The starting design was a helical minibinder of 80 residues, set against a bacterial DUF4365 domain-containing protein. Every structure and every effect on binding described here was computed rather than measured.

Target sequence: MIDFIKSELKTFDLELTSKQNGREGVDFLIGDNQLYLKSIDLDTTQRSIKIAKQDLGELRDKLFVALILIIDKEPKVVYLIPSKNLSQSDSNIFIENNVSLMPSLSNWEIKVSSNTIQELIKYALENMTDKLKS

Starting binder sequence: MSVEEIAELLREITEELKEKLEKYPGKMSNEEISEMAKEVLKYFEKRNERLSKFIKGKYGREFFFMVVVLIKIILSEKSQ

Folding the sequences together gives this model.
């Protein structure tokens, strides 16, 4: 997974590095930008990911969710989603789940469907390079 | 191709895939899915010279897998 993203970023002259004191396999850097990695395994019934609000922290310009789609046990597609886009209220893709009785379970959700995934093309790596370059 | 042109094309591909997958009531192997993705892309390539050039460029592999993703999602939704 990490080698896949690192290789894909290299085609755009971008370097993926580990975040000091970050969560292994999850927290990375591209220059000043922080990435939070999650995957969907399309060989399972999984069609969404959930990210605890406490794990992501404040939604901000220099924070992105890297959503990786896995086919046949291999990463094939990556989307870089600005964390600020997770709070869009009218999105069928980005869902906010608040769990008032257990706030530690509150999360940001990214859901894929056949009618909405086409909108993720703007987050494809080749379309996000300008936002990552400092 | 612009991001909006690619998204619009993917919506057209999605509709074609939904039509083709209507007759597949069960599971498809990854090999069958790959063949359908190739068949559908070939159909659209013949109709769209800009797509043909885009697929033959350095992003063609990614576009192929986006179509494979679409097929897997449609099949998942259909088998509810």
């Amino acid at each position: 997974m990490i080698d896949f993203i690192k290789s894909e970023l290299k085609t755009f002259d971008l370097e993926l590095t580990s975040k000091q004191n970050g969560r292994e396999g999850v927290d990375f850097l591209i220059g000043d930008n922080q990435l939070y990695l999650k995957s969907i395994d399309l060989d399972t019934t999984q069609r969404s990911i959930k990210i605890a609000k406490q794990d992501l922290g404040e939604l901000r310009d220099k924070l992105f969710v890297a959503l990786i789609l896995i086919i046949d046990k291999e990463p094939k597609v990556v989307y870089l989603i600005p964390s600020k886009n997770l709070s869009q209220s009218d999105s069928n893709i980005f869902i906010e789940n608040n769990v008032s009785l257990m706030p530690s379970l509150s999360n940001w959700e990214i859901k894929v469907s056949s009618n909405t995934i086409q909108e993720l093309i703007k987050y494809a790596l080749e379309n996000m390079t300008d936002k990552l370059k400092s | 191709m612009s991001v909006e042109e690619i998204a619009e094309l993917l919506r057209e591909i999605t509709e074609e895939l939904k039509e083709k997958l209507e007759k597949y009531p069960g599971k498809m192997s990854n090999e069958e899915i790959s063949e359908m993705a190739k068949e559908v892309l070939k159909y659209f390539e013949k109709r769209n010279e800009r797509l043909s050039k885009f697929i033959k460029g350095k992003y063609g592999r990614e576009f192929f897998f986006m179509v494979v993703v679409l097929i897997k999602i449609i099949l998942s939704e259909k088998s509810q």

The binder's helix 1 lay along the target stretch from Ser114 to Asn127. Its helix 4 ran from target Glu8 and Phe12, across a hydrophobic patch including target Leu42, Leu69 and Ile71, to the target loop around Ser114.

## Design 1: Lys18Thr

Replacing Lys18 with Thr made predicted binding much weaker. From helix 1, the lysine had hydrogen-bonded to target Ser114 and Asn115. Threonine kept no steady contact, probably because it was too short to reach that loop.

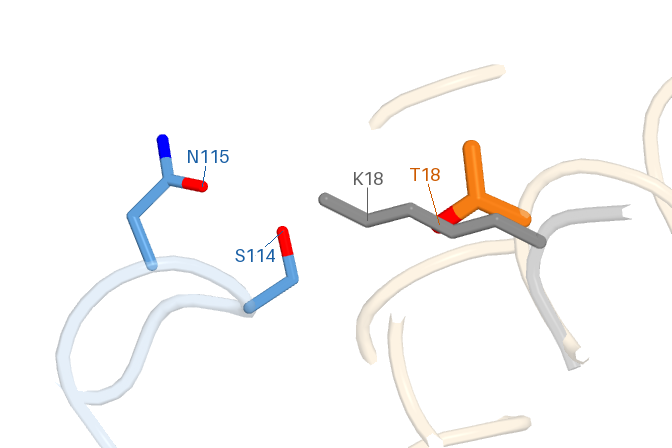
Lys18Thr beside target Ser114 and Asn115, with the old side chain gray, the new one orange and target residues blue. Each close-up shows one of several predicted models, with close polar atoms joined by dashes; some don't hold up in repeat predictions, and the text doesn't count them.

## Design 2: Ile73Val

Ile73Val, in helix 4, was predicted to impair binding. Both side chains rested against target Val112, Ser113 and Ser114, so the contacts gave no clear explanation. With one carbon fewer, valine may have filled the space less snugly.

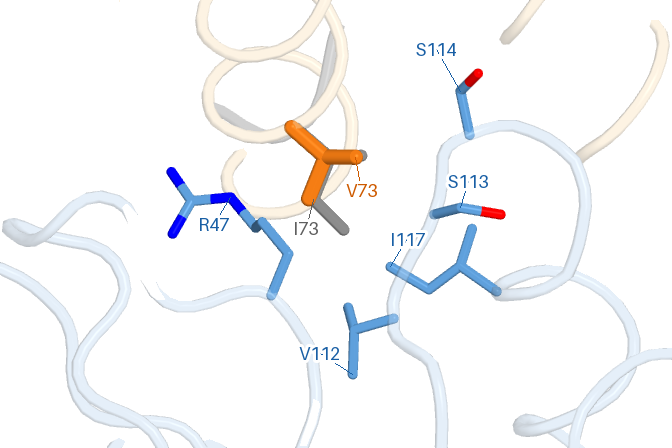
Ile73Val with target Arg47, Val112, Ser113, Ser114 and Ile117.

## Design 3: Val69Leu

With Val69Leu, predicted binding stayed about the same, and the replacement was not kept. Like valine, the leucine sat against target Leu42 and Leu69, while neighboring binder residues gained or lost some packing. This hydrophobic patch seemed to accept either size.

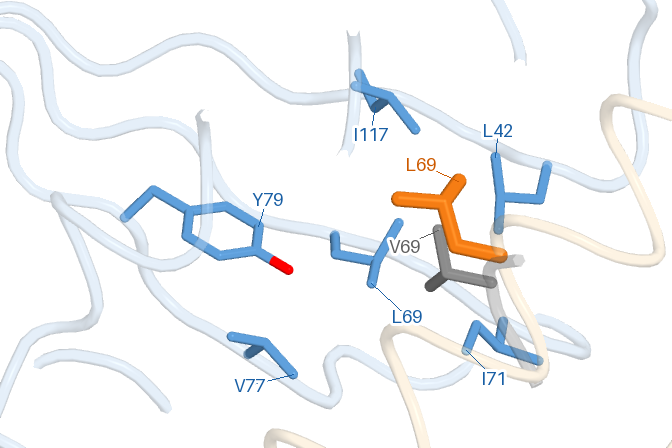
Val69Leu with target Leu42, Leu69, Ile71, Val77, Tyr79 and Ile117.

## Design 4: Arg61Pro

Arg61Pro gave a far poorer predicted binder. The salt bridge to target Glu8 disappeared, and binder Tyr59 came away from target Phe12 and Glu126. Proline lacks a backbone NH, so it may have distorted helix 4 as well as removing the charge.

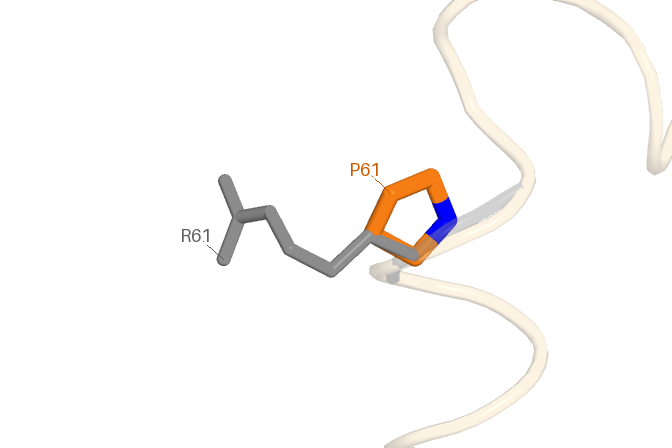
Arg61Pro, with the old binder laid onto the new pose and no target residue close enough to draw.

## Design 5: Tyr59Arg, Phe65Tyr, Ile74Asn

Together, Tyr59Arg, Phe65Tyr and Ile74Asn were expected to hurt binding severely. In helix 4, Tyr59 had leaned on target Phe12 and Glu126, Phe65 had met target Lys76, and Ile74 had grazed target Ser114. The new complex could not be modelled reliably, leaving the cause unclear.

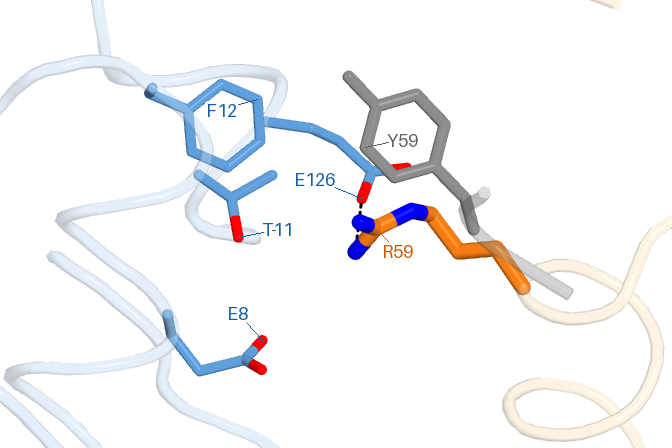
Tyr59Arg with target Glu8, Thr11, Phe12 and Glu126.

## Design 6: Asn30Ser

Asn30Ser, in helix 2, was predicted to improve binding. Asparagine had only brushed target Asp43 and Asp72, whereas serine hydrogen-bonded to Asp72. Its short side chain may have placed a donor better for that carboxylate. This became the best design so far.

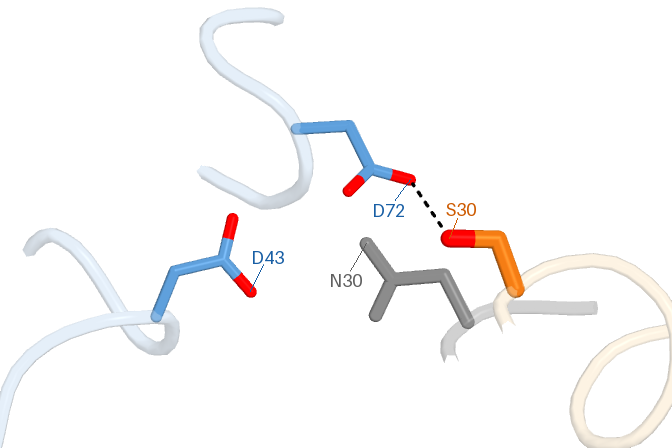
Asn30Ser with target Asp43 and Asp72.

## Design 7: Arg11Lys

Arg11Lys left predicted binding essentially unchanged. Lysine preserved both the packing against target Gln118 and the salt bridge to target Glu119, suggesting that either long, positive side chain could serve here in helix 1. Arg11 stayed.

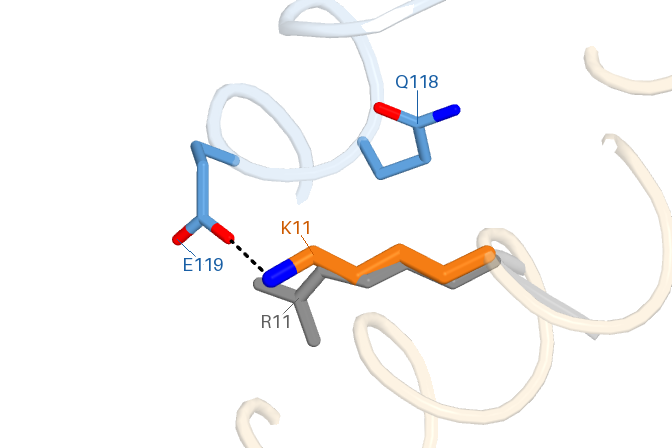
Arg11Lys with target Gln118 and Glu119.

## Design 8: Val3Tyr, Ala7Thr, Val68Gln

Combining Val3Tyr, Ala7Thr and Val68Gln made little difference to predicted binding. Tyr3 kept valine's contact with target Lys122 and added target Asn127, and Thr7 settled against target Gln118, which alanine had only skimmed. Position 68 remained marginal, near target Ile71. The extra contact brought no net benefit, and none of these was kept.

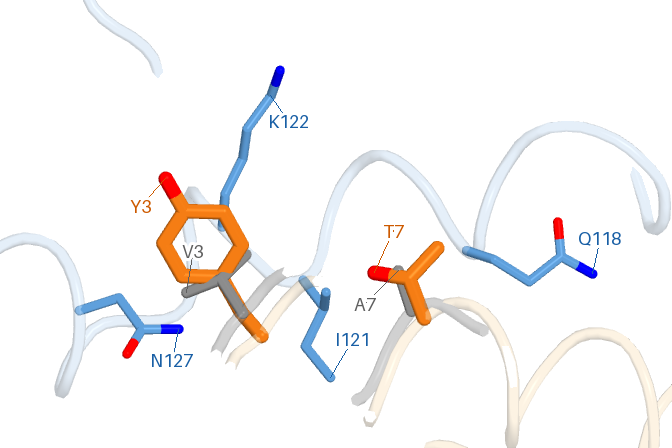
Val3Tyr and Ala7Thr with target Gln118, Ile121, Lys122 and Asn127.

## Design 9: Glu62Asn, Ile73Leu, Glu77Pro

Predicted binding was far weaker with Glu62Asn, Ile73Leu and Glu77Pro. Asn62 traded the like-charge proximity to target Glu8 and Glu126 for a hydrogen bond to Glu126, and Leu73 extended its reach to target Arg47 and Ile117. However, Pro77 lost glutamate's hydrogen bonds to target Ser114, and binder Thr14 and Lys18 also let go of that serine. Proline was a plausible culprit, though it was not tested alone.

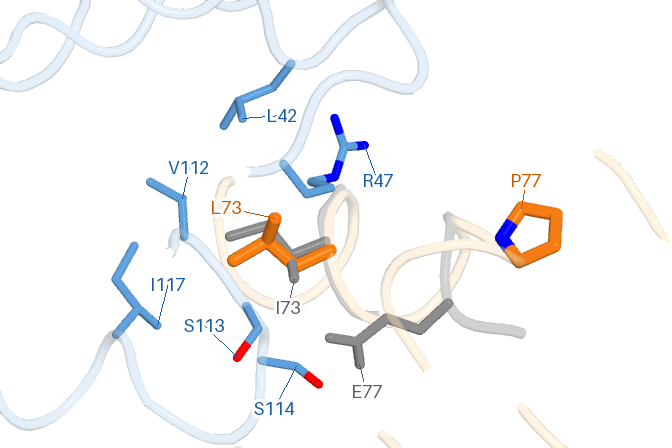
Ile73Leu and Glu77Pro with target Leu42, Arg47, Val112, Ser113, Ser114 and Ile117.

## Design 10: Phe65Tyr

On its own, Phe65Tyr was predicted to diminish binding. The ring still lay against target Lys76 and even gained a hydrogen bond to it, so the contacts did not explain the loss. Perhaps that bond failed to repay the cost of stripping water from the hydroxyl.

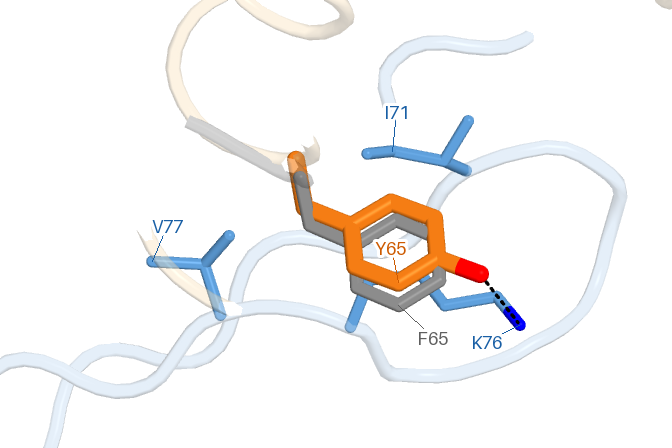
Phe65Tyr with target Ile71, Lys76 and Val77.

## Design 11: Val3Glu

The Val3Glu design was a poorer predicted binder. Glutamate touched target Lys122, as valine had, but formed no salt bridge with it. The start of helix 1 may have met mainly the lysine's hydrocarbon stem, which would suit an uncharged partner.

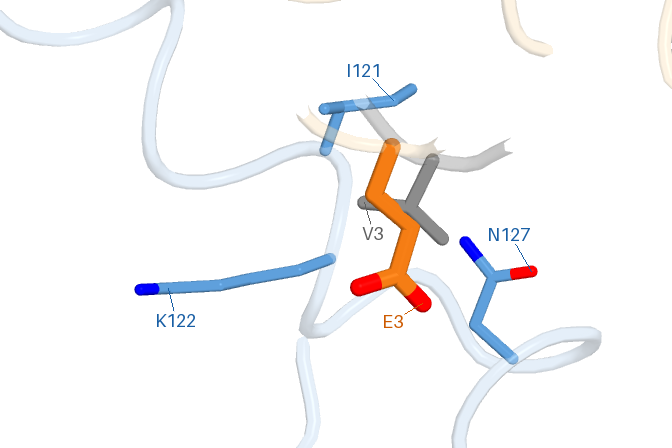
Val3Glu with target Ile121, Lys122 and Asn127.

## Design 12: Ser30Tyr, Leu70Phe, Glu77Lys

The set Ser30Tyr, Leu70Phe and Glu77Lys was expected to hurt binding. Tyr30 spread over target Ile71, Asp72 and Lys76, with a backbone hydrogen bond to Asp72, and Phe70 pressed on target Ser114, which leucine had hardly reached. Lys77 still bonded to Ser114 but lost the bond to its backbone, and binder Lys18 lost its bonds to target Ser114 and Asn115. Disruption at that loop may have outweighed the added packing.

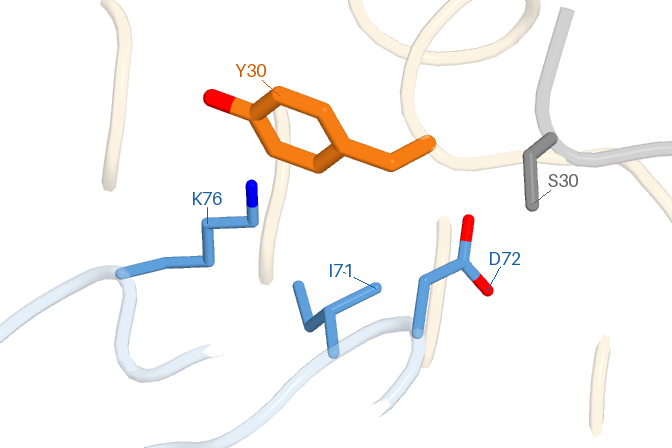
Ser30Tyr with target Ile71, Asp72 and Lys76.

## Design 13: Ala7Val, Met66Asn, Ile73Leu

Ala7Val, Met66Asn and Ile73Leu were jointly predicted to boost binding. Val7 nestled against target Gln118 and Lys122, where alanine had offered little. Asn66 kept methionine's contact with target Ile121 and added a hydrogen bond to target Tyr79. Leu73 retained isoleucine's partners and also reached target Leu42, Arg47 and Ile117, while binder Ser30 went from hydrogen bonding to simply touching target Asp72.

Fuller packing and the new polar bond could both have contributed, but no replacement was isolated. All three were carried forward in the best design so far.

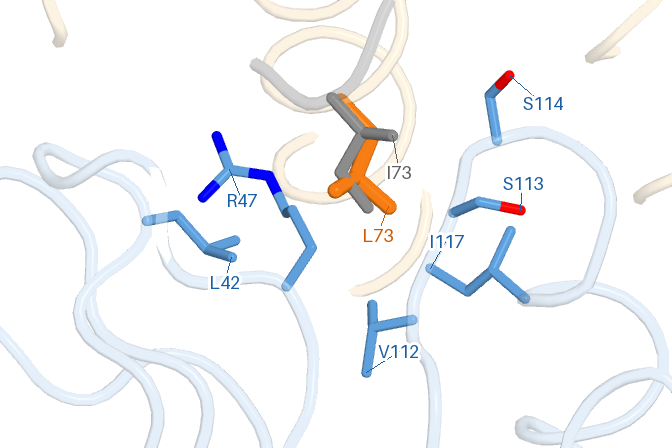
Ile73Leu with target Leu42, Arg47, Val112, Ser113, Ser114 and Ile117.

## Design 14: Leu10His, Phe54Tyr, Leu70Met

With Leu10His, Phe54Tyr and Leu70Met, predicted binding was weaker. His10 stayed against target Gln118 and Ile121 but lost leucine's contact with target Ile117, and Met70 drew back from target Ser114. In helix 3, Tyr54 hydrogen-bonded to target Glu126, which phenylalanine had only approached. That gain may have been too small to offset looser hydrophobic packing.

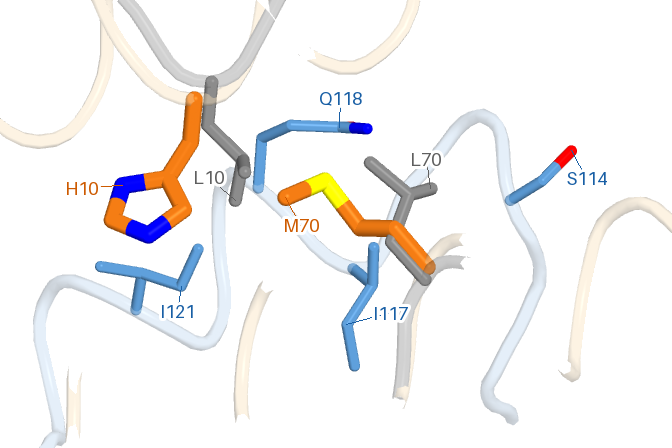
Leu10His and Leu70Met with target Ser114, Ile117, Gln118 and Ile121.

## Design 15: Glu77Arg

Glu77Arg was predicted to impair binding. Glutamate had hydrogen-bonded to the side chain and backbone of target Ser114, whereas arginine merely skirted the loop, and binder Lys18 lost its bond to target Asn115. A carboxylate can accept a bond from a backbone NH, which the side chains of arginine, lysine and proline cannot. That may be why every design lacking Glu77 fared worse.

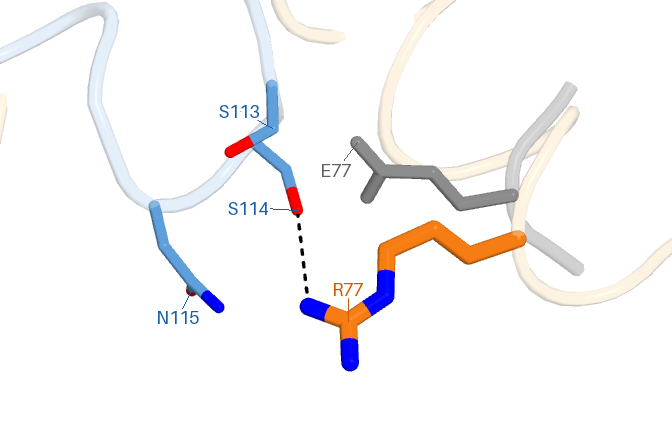
Glu77Arg with target Ser113, Ser114 and Asn115.

## Design 16: Ser76Asp

Ser76Asp had no appreciable effect on predicted binding and was not adopted. A hydrogen bond to target Arg47 became a salt bridge, but binder Lys72 lost packing against target Asp43, and binder Leu73 against target Ile117. These changes near the end of helix 4 may have cancelled out.

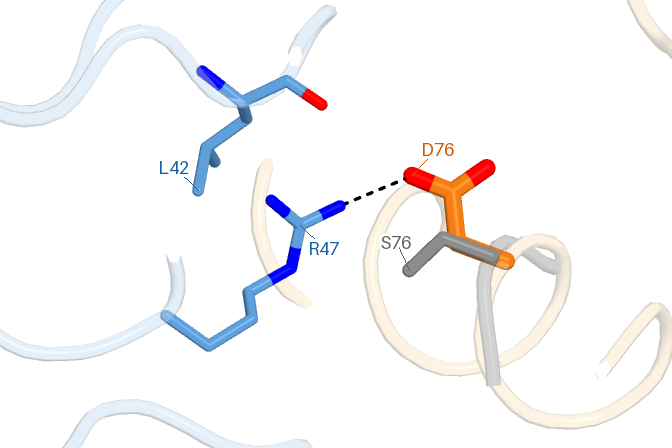
Ser76Asp with target Leu42 and Arg47.

## What the predictions favor

Design 13 was the best overall, carrying Ala7Val, Asn30Ser, Met66Asn and Ile73Leu. Its interface was modelled with confidence, and its predicted binding was far stronger than that of the starting design.

Final binder sequence: MSVEEIVELLREITEELKEKLEKYPGKMSSEEISEMAKEVLKYFEKRNERLSKFIKGKYGREFFFNVVVLIKLILSEKSQ

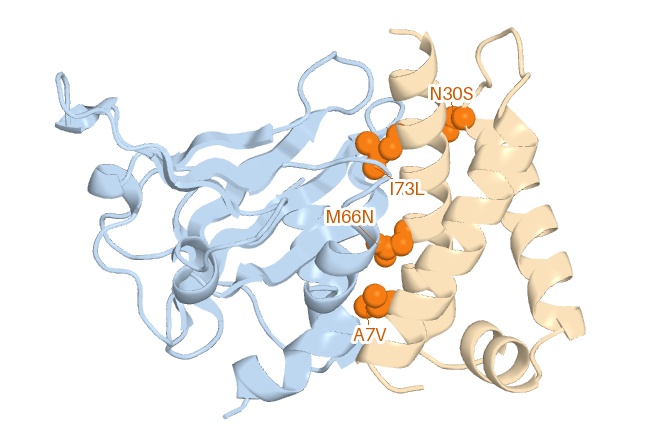
The whole final complex, with the target pale blue, the binder pale orange and the side chains that differ from the start as orange spheres.

The predictions favored long hydrogen-bonding side chains at the target's Ser114 loop: a donor, Lys, at binder position 18 and an acceptor, Glu, at 77. They also favored keeping binder Arg61 opposite target Glu8, and accepted Arg or Lys at binder position 11 opposite target Glu119.

The binder's packing came from Val3, Val7 and Leu10 in helix 1 and from Tyr59, Phe65, Val or Leu at 69, and Leu73 in helix 4. Small polar residues suited binder position 30, near target Asp72, and apparently 66, near target Tyr79, although Asn66, Val7 and Leu73 were supported only as a group.

The changes to avoid in the binder were shorter side chains at 18 or 73, proline in helix 4, a positive charge at 77, glutamate at 3 and tyrosine at 65. An added hydrogen bond or salt bridge did not by itself guarantee stronger predicted binding.